# Nanobody replacements against a Vibrionaceae valyl-tRNA synthetase

The surface this nanobody covers is mostly helical, with leucine, valine and alanine side chains set among charged residues and a few loop positions alongside. It belongs to a valyl-tRNA synthetase from Vibrionaceae, and the sequence may represent only one domain. Nothing here has been tested at the bench: all structures and effects on binding are a model's predictions.

Target sequence: MNKVKMAIVAGSLMLATGHAYAVSDSAKIGANAGAMIYCYEHVASPSQHAKYKLLKLNTYDEYKKLPDGARAKALVVKKAAEDGDYLGDRLDKGRCDSLRKMLYIKYN

Starting nanobody: QVQLQESGGGLVQPGGSLRLSCAASGFTIRKAFMSWVRQAPGEGREWVSGIIVNDDTTDYADSVKGRFTIARDNVKNTLYLLMDSLKSDDTAVYYCAKITLLRRFGNVHLEYSWGQGTQVTVSS

In silico complex, binder last:
């Protein structure tokens, strides 16, 4: 209750609903979890395996914490990324490297 | 043309069990993204469970975890929902859905193909 008050600045309709956080982020959360699986299996060099394993765990944990409706959508996007389709873009070495660096910063 | 036909619903006492079936035609479920979704009277549709049939990856809504099991039979082209420990809150029409991931003008969205639904009623 009190933590929610500190987050509210003006009318609750625009800020408190969080429509940009939960719904818009769920596809990316799913895609990142699937991408770490794909990149680990198909792109990673031996020296990168430990980092990809860590990121697979971190992205999966974030995916599992999604609310039911968001997680349902994220599951489908996650599966596409596991097959190399990251939100409509093909995963390759360059895109895997960029995602790995970004996600490493996000979780550390 | 994609068609989904649910069956196996009915009236059951709290704590009881039911097995729902979803016979699919017009596509093979083997490579599909499939789900169960329910709608209680006067409410919106609520996701229950999903499966990536190709590798049997499954997931469940928090409210049904440990009580419901999604399953498939590729030979019969049929999806199942095994429902145990049923509660009055599980009363709803249960729909089977096929999910297609579409890309349109740089956007990604999900398209659902729905069945007609089967009624599950849990009452003492």
């Amino acid at each position: 209750m009190n933590k929610v008050k500190m987050a509210i600045v003006a009318g609750s309709l625009m800020l408190a609903t969080g429509h940009a956080y939960a719904v818009s982020d769920s596809a990316k959360i799913g895609a990142n979890a699937g991408a770490m699986i794909y990149c680990y299996e198909h792109v990673a060099s031996p020296s990168q395996h430990a980092k990809y394993k860590l990121l697979k765990l971190n992205t999966y944990d974030e995916y599992k914490k999604l609310p039911d409706g968001a997680r349902a959508k994220a599951l489908v996007v996650k599966k596409a990324a596991e097959d190399g389709d990251y939100l409509g873009d093909r995963l390759d070495k360059g895109r895997c490297d960029s995602l790995r660096k970004m996600l490493y910063i996000k979780y550390n | 043309q994609v068609q989904l036909q649910e069956s196996g619903g009915g009236l059951v006492q709290p704590g009881g069990s039911l097995r729902l079936s979803c016979a699919a035609s017009g596509f093979t479920i083997r490579k599909a993204f499939m789900s169960w979704v329910r709608q209680a009277p006067g409410e919106g549709r609520e996701w229950v469970s999903g499966i990536i049939v190709n590798d049997d990856t499954t997931d469940y809504a928090d409210s049904v975890k440990g009580r419901f099991t999604i399953a498939r039979d590729n030979v019969k082209n049929t999806l199942y929902l095994l429902m145990d420990s049923l509660k009055s809150d599980d009363t709803a029409v249960y729909y089977c859905a096929k999910i297609t991931l579409l890309r349109r003008f740089g956007n990604v969205h999900l398209e659902y193909s729905w069945g007609q639904g089967t009624q599950v009623t849990v009452s003492s």

Numbering runs sequentially along each chain, without an antibody scheme. In the starting design, which is the current lead at the outset, binder Phe33, Ile52, Ile99 and Leu110 cover target Lys73, Leu75, Val76 and Lys79. Binder Asp55 pairs with target Lys79, while binder Asp59 and Asp62 pair with target Arg71.

## 1. Histidine in place of Asn54

This CDR2 replacement is predicted to be tolerated, with no clear gain or loss. Asn54 only grazes target Lys79, and histidine makes no lasting contact, so there seems to be little at stake here. The current lead keeps its asparagine.

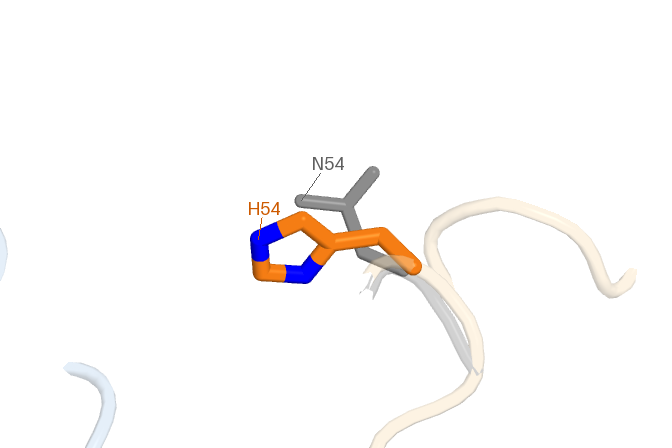
Histidine (orange) in place of binder Asn54 (gray), with no target residue (blue in other close-ups) near enough to be drawn. Only one of the repeated predictions is pictured each time, with dashes for its possible hydrogen bonds; the description keeps to bonds found in a majority of the models.

## 2. Valine in place of Leu101

The mutant comes out behind in the prediction and is set aside. Leu101, in CDR3, lightly brushes target Val76 and Ala80, whereas with valine the model cannot place the binder reliably. The shorter side chain may fail to reach this nonpolar patch.

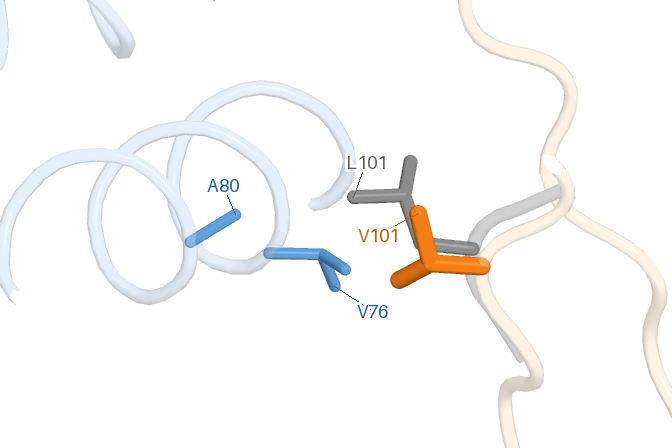
Valine in place of binder Leu101, overlaid on the earlier pose beside target Val76 and Ala80.

## 3. Serine in place of Thr57

Serine at this CDR2 position is predicted to be harmful, so threonine stays. Thr57 has only a glancing contact with target Leu75, and the mutant's placement is uncertain. The missing methyl group could matter, but so faint a contact does not fully explain the result.

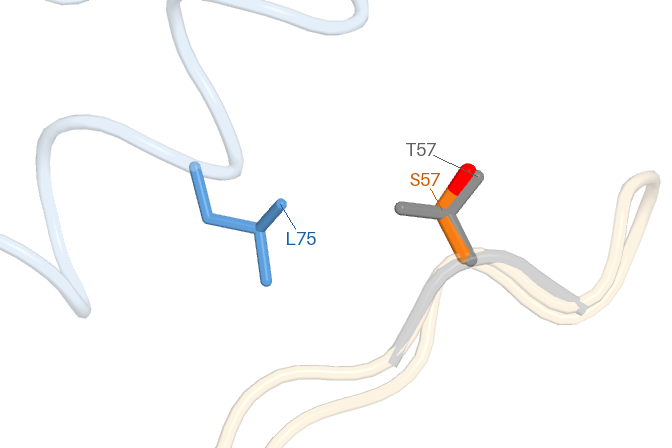
Serine in place of binder Thr57, overlaid on the earlier pose near target Leu75.

## 4. Tyrosine in place of Ile99

The prediction puts this CDR3 mutant behind the current lead, which is retained. Ile99 rests against target Val76, while the tyrosine version yields no dependable arrangement of the complex. A large ring with a hydroxyl may fit poorly where a compact aliphatic group sits.

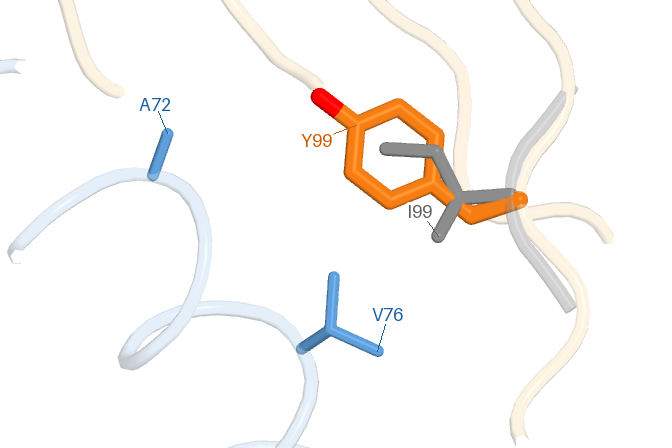
Tyrosine in place of binder Ile99, overlaid on the earlier pose with target Ala72 and Val76.

## 5. Tyrosine in place of Asp55

This replacement in CDR2 is predicted to be severely damaging and is dropped. Asp55 forms a salt bridge with target Lys79, although it also lies near the negative charge of target Glu82. With tyrosine, no convincing pose emerges. The attraction to lysine probably outweighs any relief from removing the repulsion, and the added bulk may also hurt.

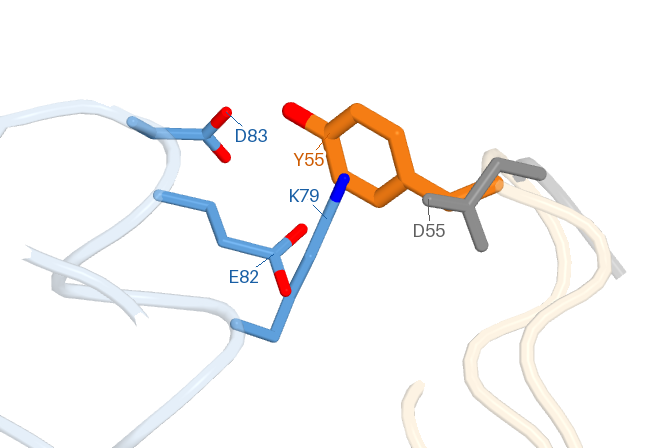
Tyrosine in place of binder Asp55, overlaid on the earlier pose with target Lys79, Glu82 and Asp83.

## 6. Aspartate in place of Ile52

The aspartate mutant falls far behind in the prediction, leaving the current lead unchanged. Ile52, in CDR2, lies against target Leu75 and Lys79, and the mutant cannot be positioned with confidence. A nearby lysine might seem to invite an acid, but much of its side chain is hydrocarbon. Aspartate likely gives up nonpolar contact and puts a charge where water has poor access.

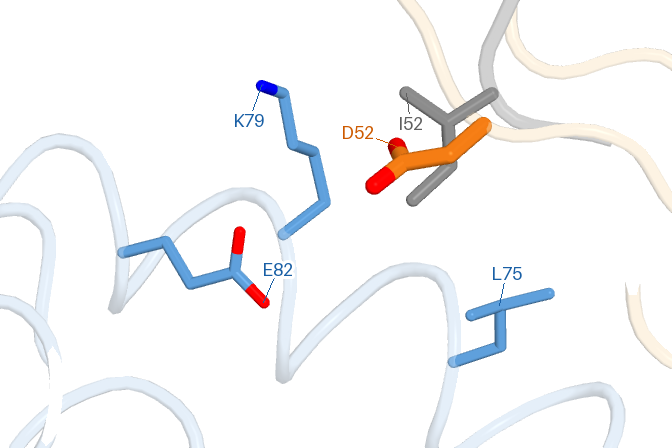
Aspartate in place of binder Ile52, overlaid on the earlier pose with target Leu75, Lys79 and Glu82.

## 7. Serine in place of Arg103

This CDR3 replacement is predicted to be advantageous, and the mutant becomes the current lead. Arg103 makes a salt bridge with target Asp85. Serine gives that up and, as the binder shifts, lightly touches target Leu87 and Gly88. A small side chain may let CDR3 settle more comfortably beside this target loop, which would suggest that the salt bridge is not worth accommodating a long, flexible arginine.

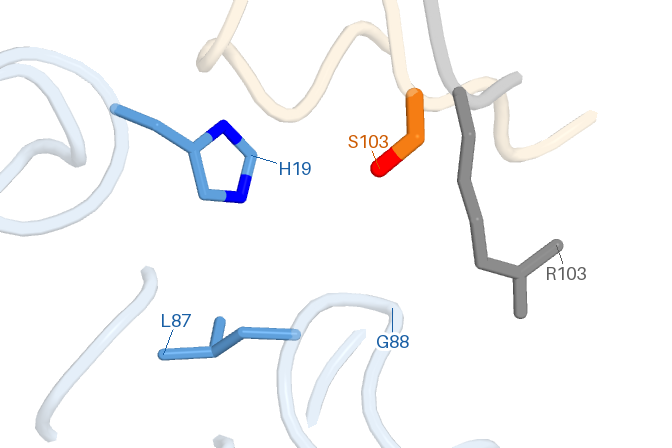
Serine in place of binder Arg103, shown in the new pose with target His19, Leu87 and Gly88.

## 8. Threonine in place of Gly106

Against the current lead, now carrying Ser103, this mutant comes out behind in the prediction and is not kept. Neither residue contacts the target consistently, so the contacts offer no explanation. Glycine may allow a CDR3 backbone shape that threonine resists.

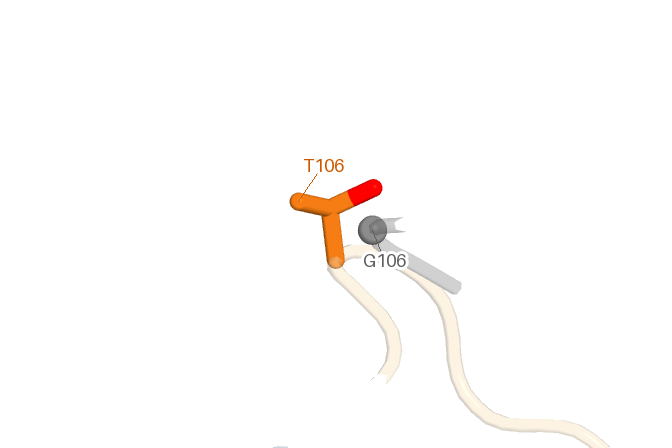
Threonine in place of binder Gly106, with no target residue close enough to be drawn.

## 9. Valine in place of Ile52

Valine is predicted to be helpful and joins Ser103 in the current lead. Like isoleucine, it sits against target Leu75 and Lys79. The pose changes, costing binder Asp59 its hydrogen bond to target Tyr63 and binder Asp62 its salt bridge with target Arg71, so the contacts alone do not account for the gain. Taken with the aspartate mutant, the result suggests that this position suits a compact side chain provided it stays nonpolar.

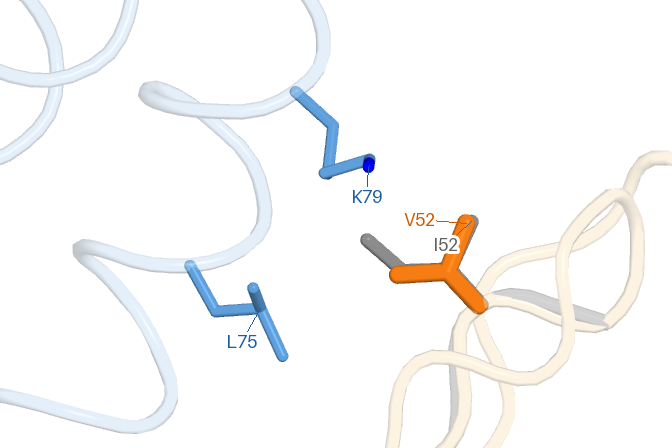
Valine in place of binder Ile52, shown in the new pose with target Leu75 and Lys79.

## 10. Histidine in place of Asp59

Histidine here is predicted to be very harmful and is not carried forward. In the current lead, Asp59 of CDR2 forms salt bridges with target Lys64 and Arg71 and also presses against that arginine. Histidine meets target Leu75 instead, and the binder moves. Binder Tyr60 loses its backbone hydrogen bond to target Arg71, though binder Lys65 also escapes that arginine's like charge. Losing the negative charge beside these basic target residues is the likely cost.

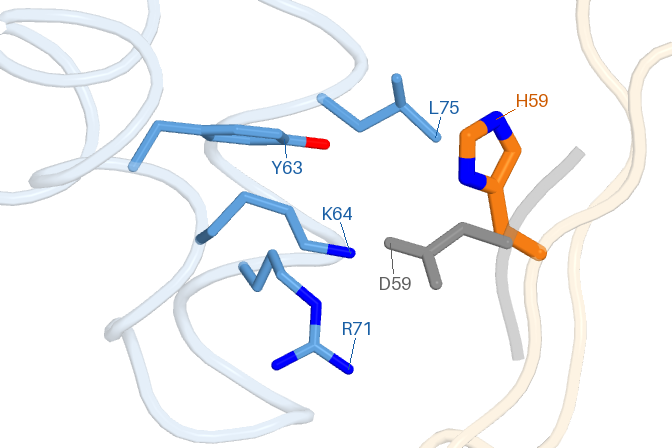
Histidine in place of binder Asp59, with target Tyr63, Lys64, Arg71 and Leu75.

## 11. Valine in place of Phe33

The prediction leaves this CDR1 mutant far behind, so phenylalanine remains. Its ring spans target Val76 and Lys79, whereas valine reaches only Val76. In the altered pose, binder Asp59 regains its hydrogen bond to target Tyr63, and binder Tyr112 meets target Met6. These additions apparently cannot make up for the ring's broad coverage of the helix.

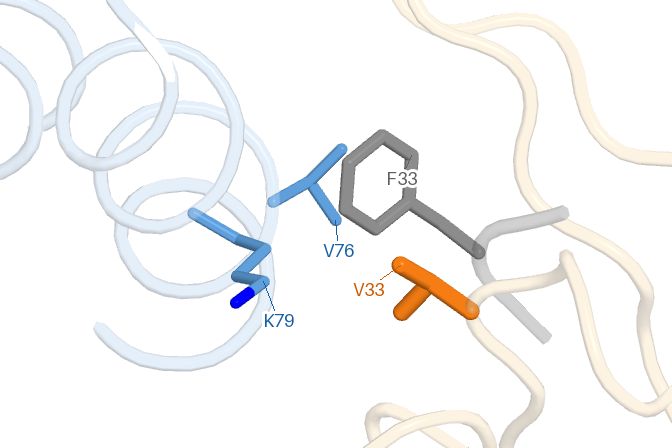
Valine in place of binder Phe33, with target Val76 and Lys79.

## 12. Serine in place of Leu110

Serine at this CDR3 site is predicted to be highly damaging, and the current lead stands. Leu110 nestles against target Lys73 and Val76, while the mutant has no reliable placement. A small polar group probably cannot cover the valine and the lysine's hydrocarbon stem as leucine does.

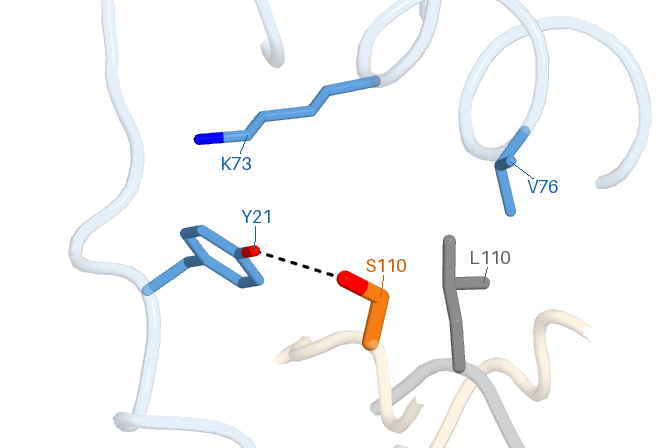
Serine in place of binder Leu110, with target Tyr21, Lys73 and Val76.

## 13. Leucine in place of Asp59

This mutant comes out far behind in the prediction and is discarded. Leucine cannot reproduce aspartate's salt bridges with target Lys64 and Arg71, and the modelled complex becomes uncertain. Since histidine and leucine both fare badly despite their different chemistry, the missing carboxylate is the simplest explanation.

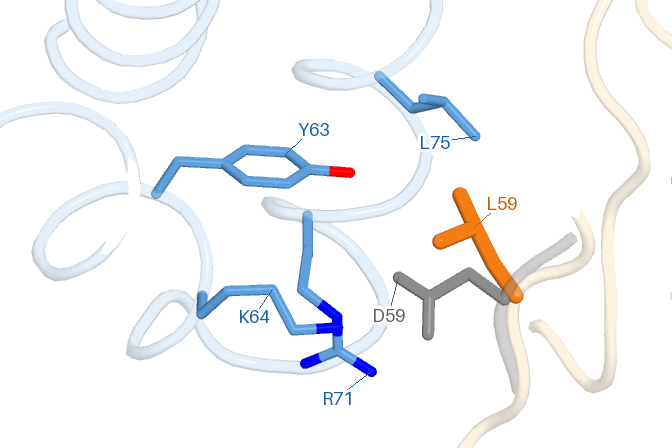
Leucine in place of binder Asp59, overlaid on the earlier pose with target Tyr63, Lys64, Arg71 and Leu75.

## 14. Leucine in place of Val108

This CDR3 replacement is predicted to be strongly harmful, so valine is retained. Val108 leans on target Leu87, in a loop, but leucine contacts target Val77, in a helix, and the binder repositions. Both contacts are hydrophobic, which points to size or branching as the possible problem.

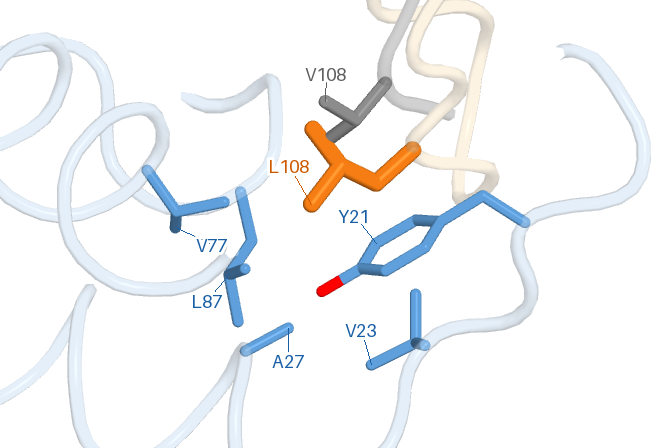
Leucine in place of binder Val108, with target Tyr21, Val23, Ala27, Val77 and Leu87.

## 15. Valine in place of Leu110

The valine mutant lands far behind the current lead in the prediction and is not adopted. In a shifted pose, it keeps leucine's contact with target Lys73 but loses target Val76. Together with the serine result, this suggests that nonpolar character is insufficient without leucine's reach.

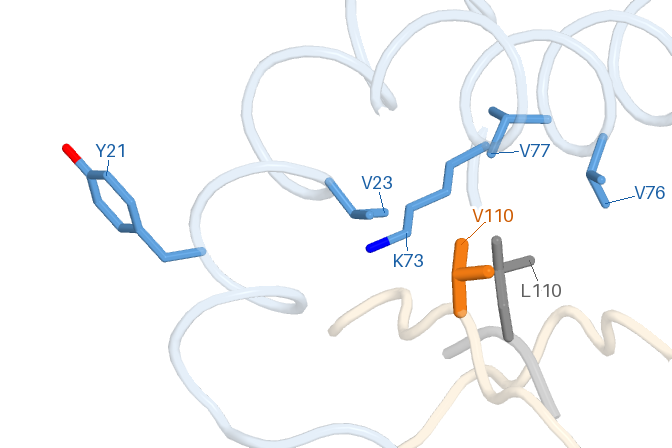
Valine in place of binder Leu110, with target Tyr21, Val23, Lys73, Val76 and Val77.

## 16. Proline in place of Val53

Proline in CDR2 is predicted to be highly advantageous, making this mutant the current lead. Val53 has no persistent target contact, whereas proline rests against target Lys79. As the pose adjusts, binder Asp59 recovers its hydrogen bond to target Tyr63, and binder Asp62 its salt bridge with target Arg71. In exchange, Asp59 loses its close packing with that arginine, though not the salt bridge, and binder Glu46 approaches the like charge of target Asp68. Proline's ring may both add contact and hold the loop in a favorable shape.

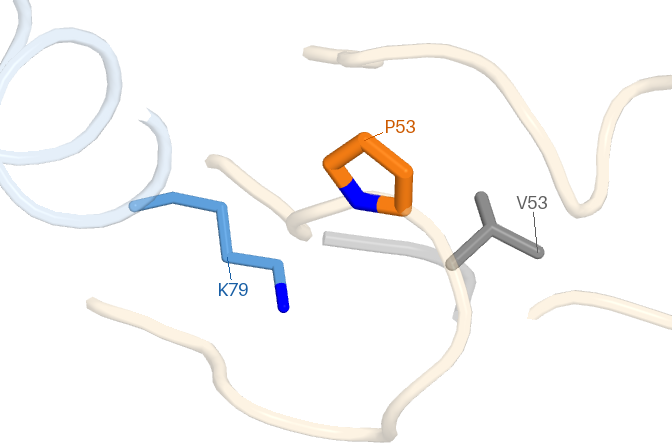
Proline in place of binder Val53, shown in the new pose with target Lys79.

## What this target wants from a binder

The best design overall carries valine in place of Ile52, proline in place of Val53 and serine in place of Arg103. It comes out far ahead of the start in the prediction, with a confidently modelled interface.

Final nanobody: QVQLQESGGGLVQPGGSLRLSCAASGFTIRKAFMSWVRQAPGEGREWVSGIVPNDDTTDYADSVKGRFTIARDNVKNTLYLLMDSLKSDDTAVYYCAKITLLSRFGNVHLEYSWGQGTQVTVSS

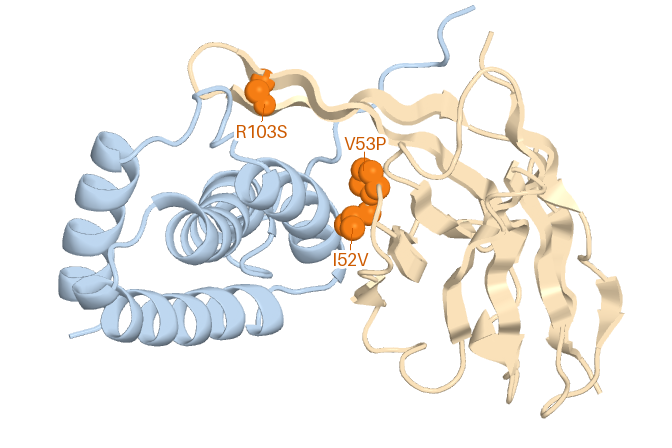
The whole final complex, with the target pale blue, the binder pale orange and the side chains of binder Val52, Pro53 and Ser103 as orange spheres.

The predictions favor close nonpolar coverage of the helical patch formed by target Lys73, Leu75, Val76 and Lys79. On the binder, that means a broad ring at 33, compact valine at 52, proline at 53, isoleucine at 99 and the reach of leucine at 101 and 110.

Around this patch, they favor acidic binder side chains facing the target's basic ones: Asp55 toward Lys79, and Asp59 toward Arg71. Binder framework residues Trp47, Tyr60, Ala61 and Asp62 add contacts around target Asp68 and Arg71, although no mutant tests them. In CDR3, the smaller option is preferred at Ser103, Gly106 and Val108.

The changes to avoid, according to the predictions, are removing the binder's acids at 55 or 59, putting an acid at 52, trimming the side chains at 33, 57, 101 or 110, and adding bulk at 99, 106 or 108.